The target is a DUF5348 domain-containing protein from bacteria.

Target sequence: MKIVDITPCYRITLENGSYGMETYIDTDSKLRITFDDGKTLTGYIERVEYGTYPDENDTLIIRAEDDKLYILVGNGITDIEELSE

Starting binder, 93 residues: GDDDDDDDLIIVEIGDVVVIFSRRAILEMIRRYRERYPDFDESDPDEGREAIKRILVRMILRPVASDISDEERKELRAAVRPVIGELIDEVFN

Folding the sequences together gives this model.
């Protein structure tokens, strides 16, 4: 028996009622992120910054298709989808 | 536009860095700081407001500090500080 694959992932939990919505996102996957106003952003997770203060949320940094870095601050995200290339 | 302060997403762009934050989420964070640290409001209101502003601006800038130049950081701080200041004034009024 041998290791056939090791895939790094983020486990991302969005608030959704009592249960929360857990999803596992490969670190290299293309994502579509939907905001509270219905707008979307498509790109890749460049990195995450975990909150260090009691009321600070985790921050997602996205490298978008326009090659810009998007810093998503606050809790305005309603959905995260992995897209097939 | 400029006269429509009810938009939920606030977008600040400097070079290749775009900061997107929810007005409502930031207002909620400010309210939590005010409630958790009530002496901000009593001892020195101007100093308390500046302390919260520094915390929030640092929280926005820290994630990209290593990806941007010192000049871009100064520009981003200059763009973000007034926006955060207005939101703080909304809570503290």
């Amino acid at each position: 028996m041998k290791i056939v694959d090791i895939t790094p992932c983020y486990r991302i939990t969005l608030e959704n009622g009592s249960y929360g919505m857990e999803t596992y996102i490969d670190t290299d996957s293309k994502l579509r992120i939907t905001f509270d106003d219905g707008k979307t952003l498509t790109g890749y997770i460049e990195r995450v910054e975990y909150g260090t203060y009691p009321d600070e949320n985790d921050t997602l940094i996205i490298r978008a298709e326009d090659d810009k870095l998007y810093i998503l601050v606050g809790n305005g995200i309603t959905d995260i989808e992995e897209l097939s290339e | 536009g400029d006269d429509d302060d009810d938009d939920d997403l606030i977008i600040v762009e400097i070079g290749d860095v775009v900061v997107i934050f929810s007005r409502r989420a930031i207002l909620e964070m400010i309210r939590r700081y005010r409630e958790r640290y009530p002496d901000f409001d009593e001892s020195d209101p101007d100093e308390g407001r500046e302390a919260i502003k520094r915390i929030l601006v640092r929280m926005i800038l820290r994630p990209v500090a290593s990806d941007i130049s010192d000049e871009e950081r100064k520009e981003l701080r200059a763009a973000v500080r007034p926006v955060i200041g207005e939101l703080i004034d909304e809570v503290f009024n």

Every structure here is a computed model, and every effect on binding is likewise a calculation, based on how a structure prediction model judged the interface, not a laboratory measurement.

The first mutant carries two mutations, valine 18 to methionine and aspartate 67 to serine. Together they are computed to be unfavorable, so the starting design stays the running best. There, the binder's Val18, on its second strand, touches the target's Lys68 and Tyr70 and shares backbone hydrogen bonds with Leu69 and Ile71. The binder's Asp67, in a loop, forms a salt bridge with the target's Arg47. The mutant's interface is not placed reliably, so its new contacts cannot be read. One likely cost is charge: serine cannot replace aspartate's salt bridge.

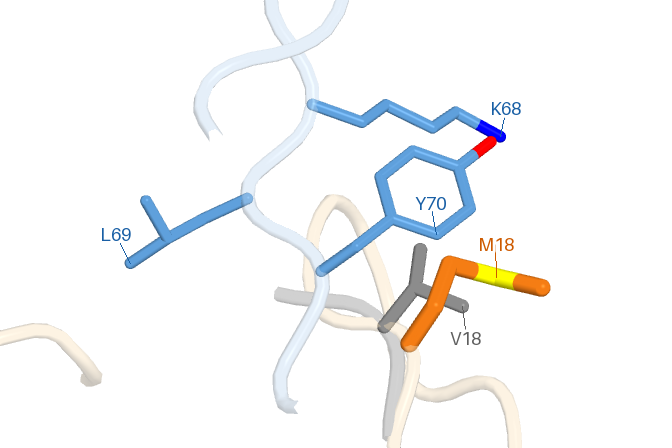
Close-up of valine 18 to methionine near the target's Lys68, Leu69 and Tyr70, with the old side chain gray, the new one orange and the target's residues blue. These views use one predicted model apiece and draw its polar contacts as dashes; the description keeps to bonds found in a majority of the models.

The next mutant pairs valine 18 to serine with arginine 62 to asparagine. It too is computed to be unfavorable, and the running best is unchanged. In that design the binder's Arg62, on helix 3, hydrogen-bonds to the target's Thr52, while Val18 lies along the target strand as before. Again the model gives no dependable placement for the mutant. Serine is smaller and more polar than valine, which probably suits the nonpolar contact at 18 less well, but the two mutations are not separated.

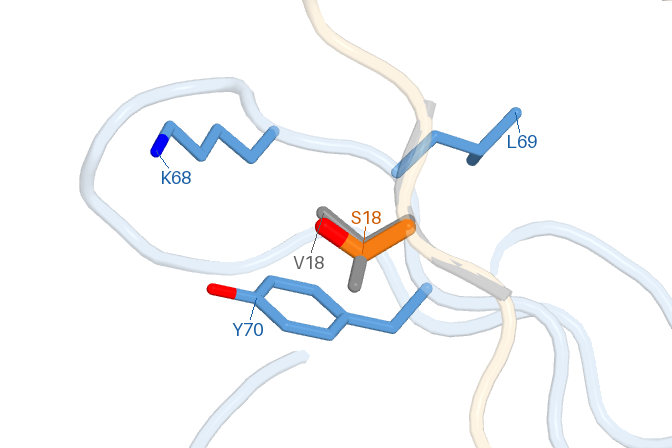
Close-up of valine 18 to serine, with the target's Lys68, Leu69 and Tyr70.

Now take aspartate 16 to glycine with alanine 25 to glutamate. This mutant is computed to be neutral, and is not carried forward. The binder's residue 16, in a loop, keeps its backbone hydrogen bond with the target's Leu69, as a backbone contact can when the side chain goes. On helix 1, Glu25 still touches the target's Gly74, as Ala25 did, but now sits near the binder's own Glu15, a like charge that may offset any gain from its greater size.

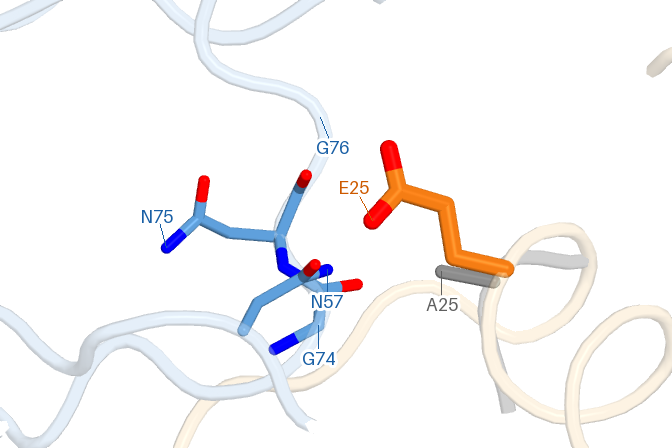
Close-up of alanine 25 to glutamate, with the target's Asn57, Gly74, Asn75 and Gly76.

Isoleucine 20 to leucine is tried together with alanine 25 to tyrosine. The pair is computed to be strongly favorable and becomes the running best. On strand 2, Leu20 keeps Ile20's contacts with the target's Tyr70 and Leu72 and adds Phe35. On helix 1, Ala25 touched only Gly74; Tyr25 also reaches Asn57 and Val73, and its side chain hydrogen-bonds to the backbone of Asn57. Tyrosine's larger aromatic surface and polar hydroxyl plausibly help, though the pair shares the credit.

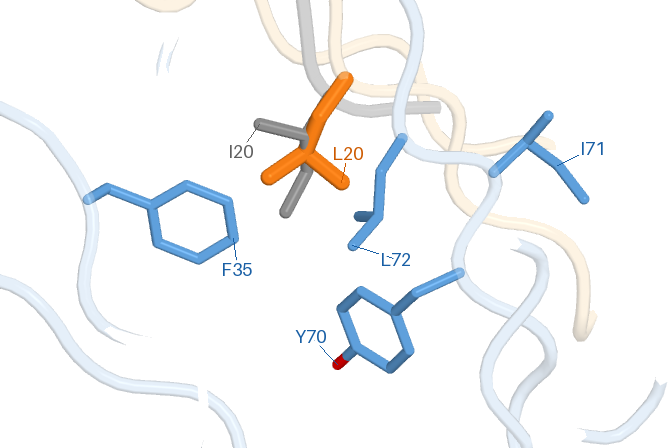
Close-up of isoleucine 20 to leucine, with the target's Phe35, Tyr70, Ile71 and Leu72.

From this new running best, leucine 20 goes to alanine and isoleucine 55 to serine. The effect is computed to be strongly unfavorable, so both mutations are dropped. Ala20 keeps the backbone hydrogen bonds with the target's Ile71 and Val73 but loses side-chain contact with Phe35, Tyr70 and Leu72. On helix 3, Ile55 rested against the target's Tyr53; Ser55 has no lasting contact. Both replacements are smaller, and the lost nonpolar surface is a reasonable explanation.

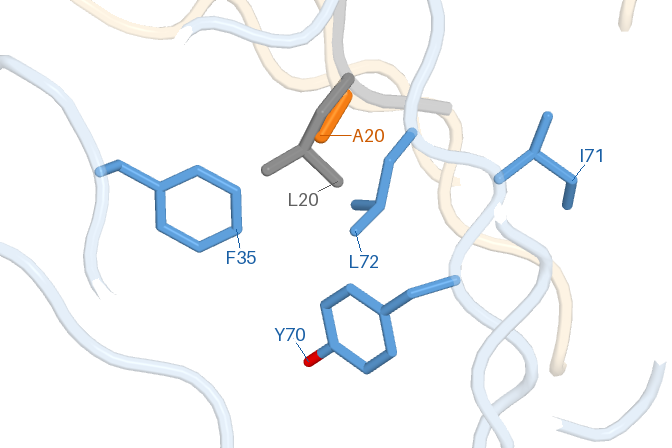
Close-up of leucine 20 to alanine, with the target's Phe35, Tyr70, Ile71 and Leu72.

A triple mutant follows: aspartate 16 to glycine, valine 18 to leucine and phenylalanine 21 to methionine. It is computed to be favorable, and all three mutations enter the running best. Gly16 keeps its backbone bond to the target's Leu69, Leu18 keeps every contact Val18 had, and Met21 still meets Val73. Elsewhere, the binder's Asp8 no longer sits near the target's Asp36, a like charge whose absence may help. The contacts do not show which mutation matters most.

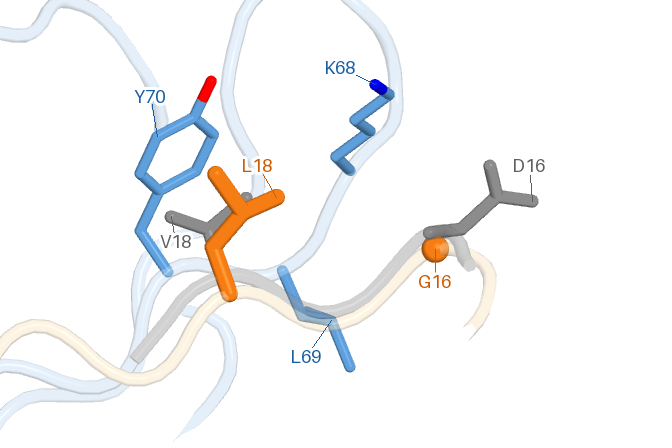
Close-up of valine 18 to leucine and aspartate 16 to glycine, with the target's Lys68, Leu69 and Tyr70.

Tyrosine 33 to isoleucine and methionine 59 to lysine come next. This mutant is computed to be strongly unfavorable, leaving the running best in place. On helix 1, Tyr33 touches the target's Pro54 and hydrogen-bonds to its backbone; Ile33 does neither, and has no side-chain polar group to do so. On helix 3, Lys59 keeps Met59's contacts with the target's Tyr53 and Glu56 and even gains a salt bridge with Glu56 and a hydrogen bond to Thr52. Those additions do not rescue the pair.

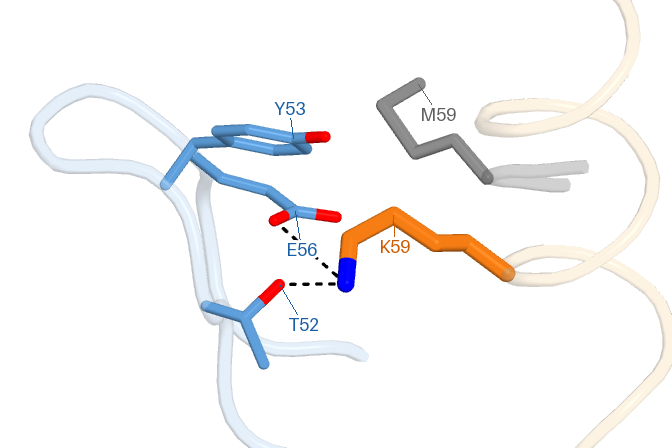
Close-up of methionine 59 to lysine, with the target's Thr52, Tyr53 and Glu56.

In another mutant, tyrosine 33 becomes leucine and proline 63 becomes lysine. The result is computed to be neutral, so neither mutation is kept. Leu33 loses the same Pro54 contacts. On helix 3, however, residue 63 keeps its backbone hydrogen bond to the target's Arg47, and Lys63 adds a salt bridge with Glu56, a hydrogen bond to Thr59 and contact with Ile61 and Val73. Lysine's positive charge suits Glu56, and may be compensating for the loss at 33.

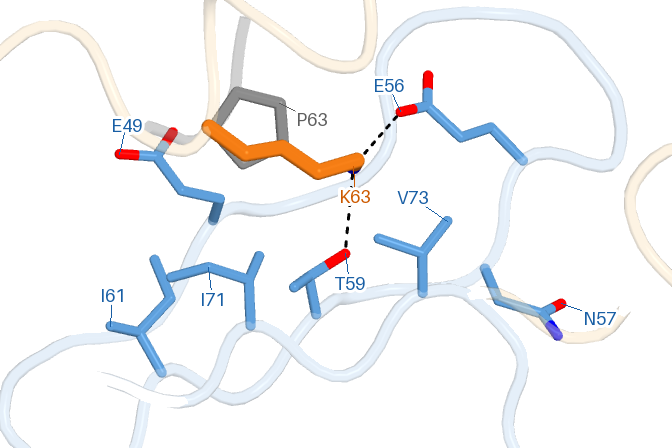
Close-up of proline 63 to lysine, with the target's Glu49, Glu56, Asn57, Thr59, Ile61, Ile71 and Val73.

Arginine 36 to asparagine joins methionine 59 to tyrosine. Computed to be strongly unfavorable, the pair is set aside. The binder's Arg36, on helix 1, touches the target's Pro54 and forms a salt bridge with Asp55; Asn36 keeps only a hydrogen bond to Asp55. Tyr59 gains a hydrogen bond to the backbone of Asn57 but gives up Met59's contact with Tyr53. Asparagine is shorter and uncharged, a likely part of the loss.

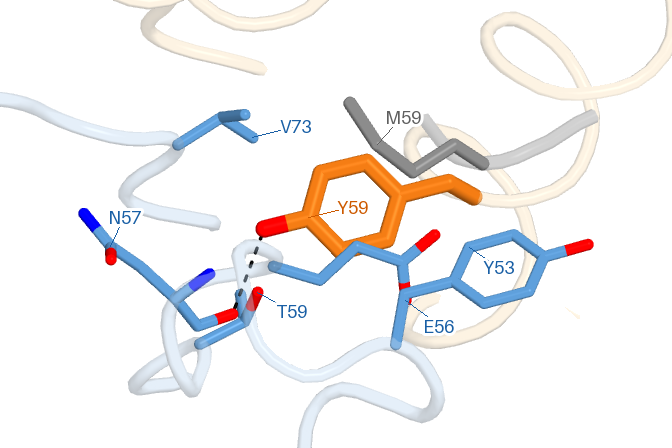
Close-up of methionine 59 to tyrosine, with the target's Tyr53, Glu56, Asn57, Thr59 and Val73.

Consider serine 22 to arginine with methionine 29 to valine. This mutant is computed to be strongly unfavorable and the running best stands. In it, Ser22, on strand 2, shares a backbone hydrogen bond with the target's Val73 and touches Gly74, while Met29, on helix 1, lies against Asp55 and Glu56. The mutant's interface cannot be placed with confidence. Arginine is far bulkier than serine, so crowding at 22 is possible, but unproven.

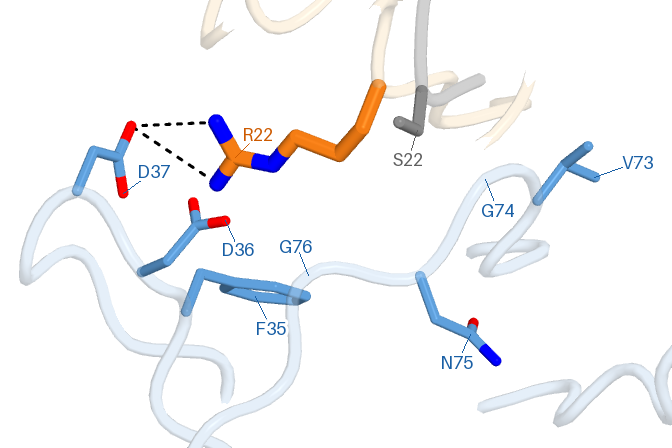
Close-up of serine 22 to arginine, with the target's Phe35, Asp36, Asp37, Val73, Gly74, Asn75 and Gly76.

Position 22 changes again, serine to valine, alongside tyrosine 37 to arginine. The outcome is computed to be strongly unfavorable, and nothing is carried forward. Tyr37, in a loop, has no lasting target contact to lose, which draws suspicion to 22, where valine is larger and lacks serine's hydroxyl. With no reliable placement for the mutant, that remains an inference.

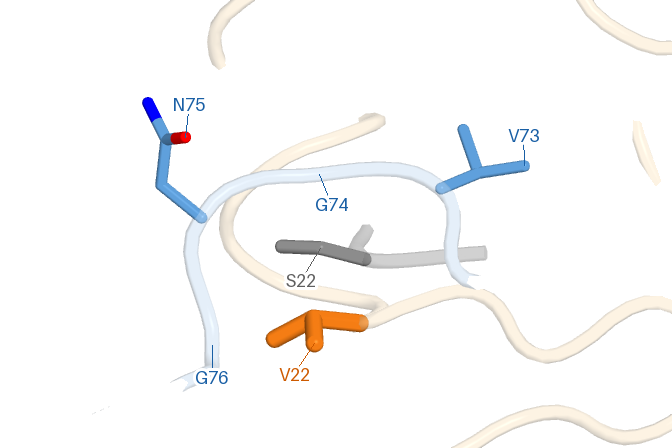
Close-up of serine 22 to valine, with the target's Val73, Gly74, Asn75 and Gly76.

Arginine 36 to tyrosine is combined with arginine 58 to lysine. The mutant is computed to be neutral, so the running best keeps both arginines. Tyr36 gives up the salt bridge with the target's Asp55 but hydrogen-bonds to it and touches both Asp55 and Pro54. Residue 58, on helix 3, only grazes Tyr53 before and after. Tyrosine's ring and hydroxyl may together make up for the missing charge.

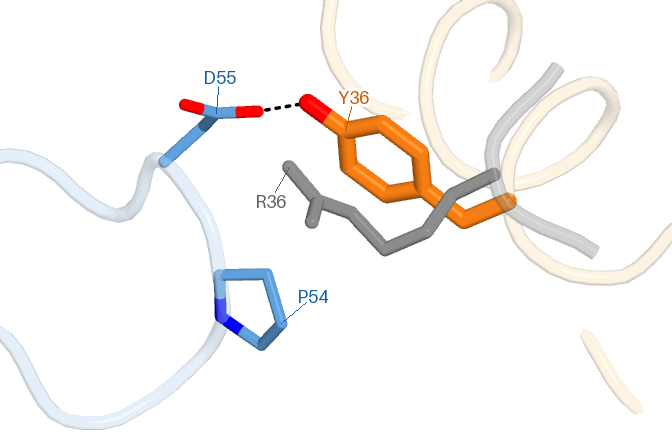
Close-up of arginine 36 to tyrosine, with the target's Pro54 and Asp55.

Serine 22 to tyrosine and tyrosine 25 to serine form the next pair, computed to be strongly unfavorable and not retained. Tyr22 loses the backbone bond to the target's Val73 and turns up against Phe35 and Gly76. Ser25 touches Gly74 and Asn75 and hydrogen-bonds to the backbone of Asn75, but loses Tyr25's contacts with Asn57 and Val73. Serine's small size plausibly explains that lost reach; the pair does not divide the blame.

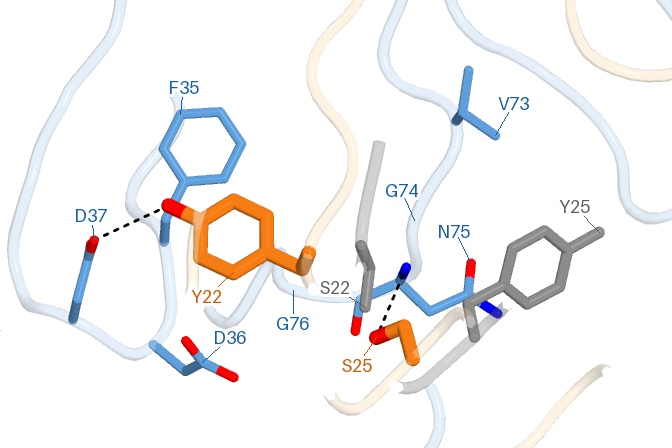
Close-up of serine 22 to tyrosine and tyrosine 25 to serine, with the target's Phe35, Asp36, Asp37, Val73, Gly74, Asn75 and Gly76.

Three mutations arrive together: leucine 18 to valine, leucine 20 to serine and tyrosine 33 to isoleucine. They are computed to be strongly unfavorable, and the running best holds. Val18 keeps all of Leu18's contacts. Ser20 keeps its backbone bonds and gains a hydrogen bond to the target's Asn75, but loses Tyr70 and Leu72; Ile33 again loses Pro54. A small polar serine is a poor substitute for leucine against nonpolar neighbors, which probably contributes.

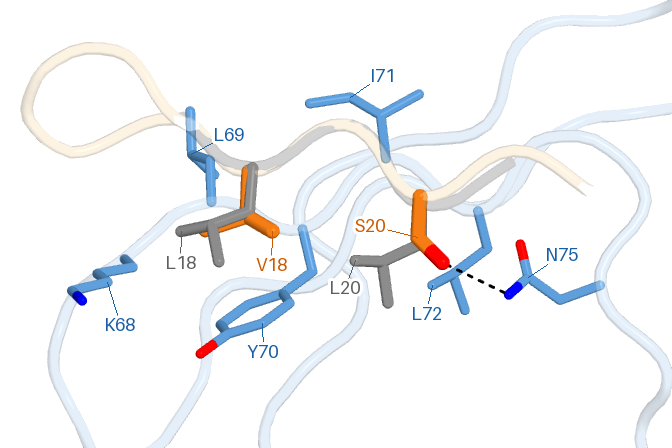
Close-up of leucine 20 to serine and leucine 18 to valine, with the target's Lys68, Leu69, Tyr70, Ile71, Leu72 and Asn75.

Tyrosine 25 to proline is tested with arginine 62 to methionine. This is computed to be strongly unfavorable, so both residues stay as they were. Arg62 in the running best forms salt bridges with the target's Glu49 and Glu56 and hydrogen bonds to Thr52 and the backbone of Tyr50. Methionine has no charge with which to replace those salt bridges. The mutant's own contacts are too uncertain to read.

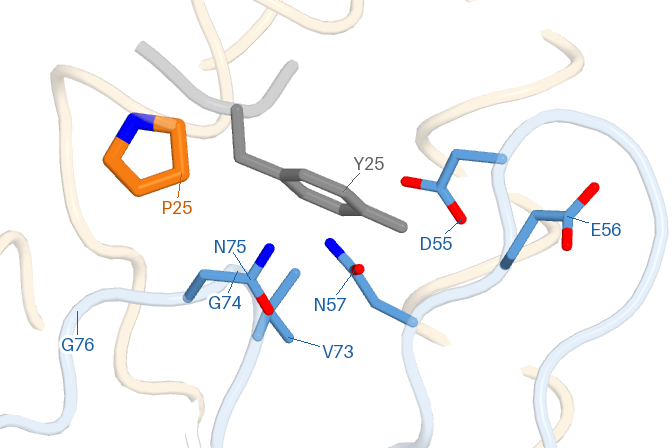
Close-up of tyrosine 25 to proline, with the target's Asp55, Glu56, Asn57, Val73, Gly74, Asn75 and Gly76.

Proline 63 to lysine returns, now with valine 64 to threonine. The pair is computed to be favorable and becomes the running best. Lys63 again keeps the backbone bond to the target's Arg47 and adds the salt bridge with Glu56, the hydrogen bond to Thr59 and contact with Ile71 and Val73. Thr64 still touches Ile71, as Val64 did. The opposite charges of Lys63 and Glu56 are a plausible source of the gain, though threonine's share is unknown.

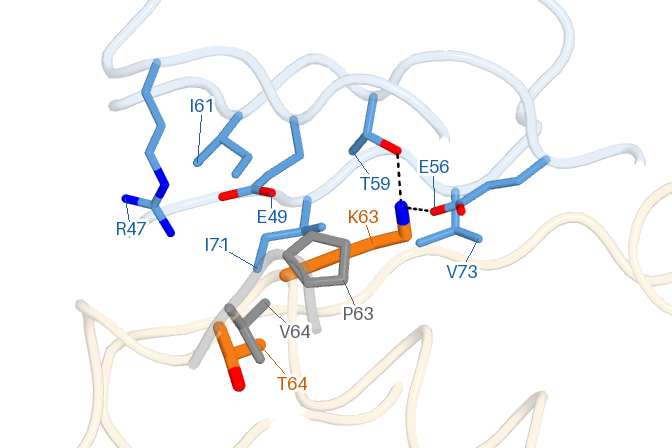
Close-up of proline 63 to lysine and valine 64 to threonine, with the target's Arg47, Glu49, Glu56, Thr59, Ile61, Ile71 and Val73.

Valine 17 to methionine accompanies arginine 62 to lysine. Computed to be neutral, this mutant does not displace the running best. On strand 2, Met17 keeps contact with the target's Ile71 but not Leu69. Lys62 keeps the hydrogen bond to Thr52 yet loses the salt bridge with Glu56 and contact with Tyr53. The contacts alone would suggest a loss, so they do not explain the even result.

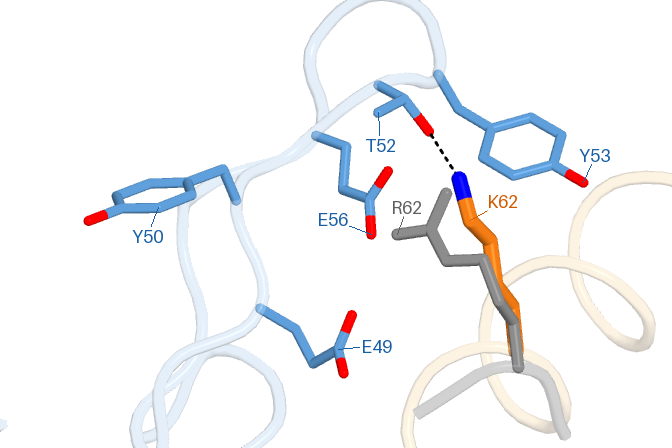
Close-up of arginine 62 to lysine, with the target's Glu49, Tyr50, Thr52, Tyr53 and Glu56.

Aspartate 6 to arginine is paired with methionine 59 to lysine. The mutant is computed to be unfavorable, and neither mutation is accepted. Arg6, in a loop, only brushes the target's Asp36 and Asp37. Lys59 gains a salt bridge with Glu56 but loses Met59's contact with Tyr53, and Tyr33 lets go of Pro54. Lysine's charge apparently does not repay the lost contacts.

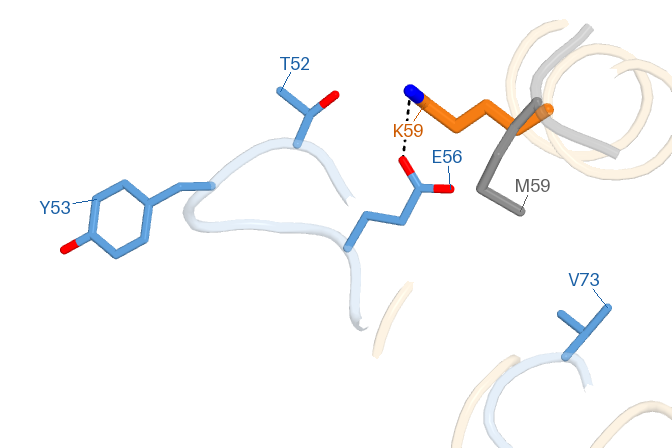
Close-up of methionine 59 to lysine, with the target's Thr52, Tyr53, Glu56 and Val73.

The overall best is therefore the design that gained lysine 63 and threonine 64, on top of glycine 16, leucine 18, leucine 20, methionine 21 and tyrosine 25. It is computed to be strongly favorable relative to the start.

Best design: GDDDDDDDLIIVEIGGVLVLMSRRYILEMIRRYRERYPDFDESDPDEGREAIKRILVRMILRKTASDISDEERKELRAAVRPVIGELIDEVFN

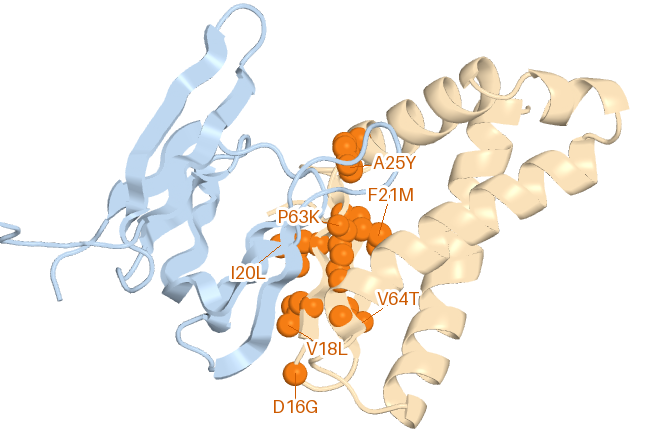
The whole complex, with the target pale blue, the binder pale orange and the side chains that differ from the start shown as orange spheres.

What do the predictions favor against this target? First, a binder strand that pairs with the target's 69 to 73 strand through its backbone, with nonpolar side chains at 18 and 20. Leucine at 20 meets the target's Tyr70 and Leu72; avoid alanine or serine there, since both appear only in strongly unfavorable mutants. Leucine or valine at 18 makes the same contacts. Keep serine at 22: arginine, valine and tyrosine all accompany large losses, though never alone.

On helix 1, tyrosine at 25 suits the area around the target's Asn57, Val73 and Gly74, while tyrosine at 33 reaches Pro54. Losing Tyr33 is not always costly in combination, so that preference is softer. At 36, arginine or tyrosine can serve Pro54 and Asp55; asparagine looks weaker.

On helix 3, the predictions favor positive charge near the target's Glu56: lysine at 63, and arginine or perhaps lysine at 62. Charge is not welcome everywhere, however. At 59, methionine seems preferable to lysine or tyrosine, although every test there included a second mutation. Aspartate at 67 matches the target's Arg47, and its one replacement, by serine, came in an unfavorable pair. The broad lesson is to match nonpolar surface to the strand and charge to its opposite, without trading away good contacts for a single new bond.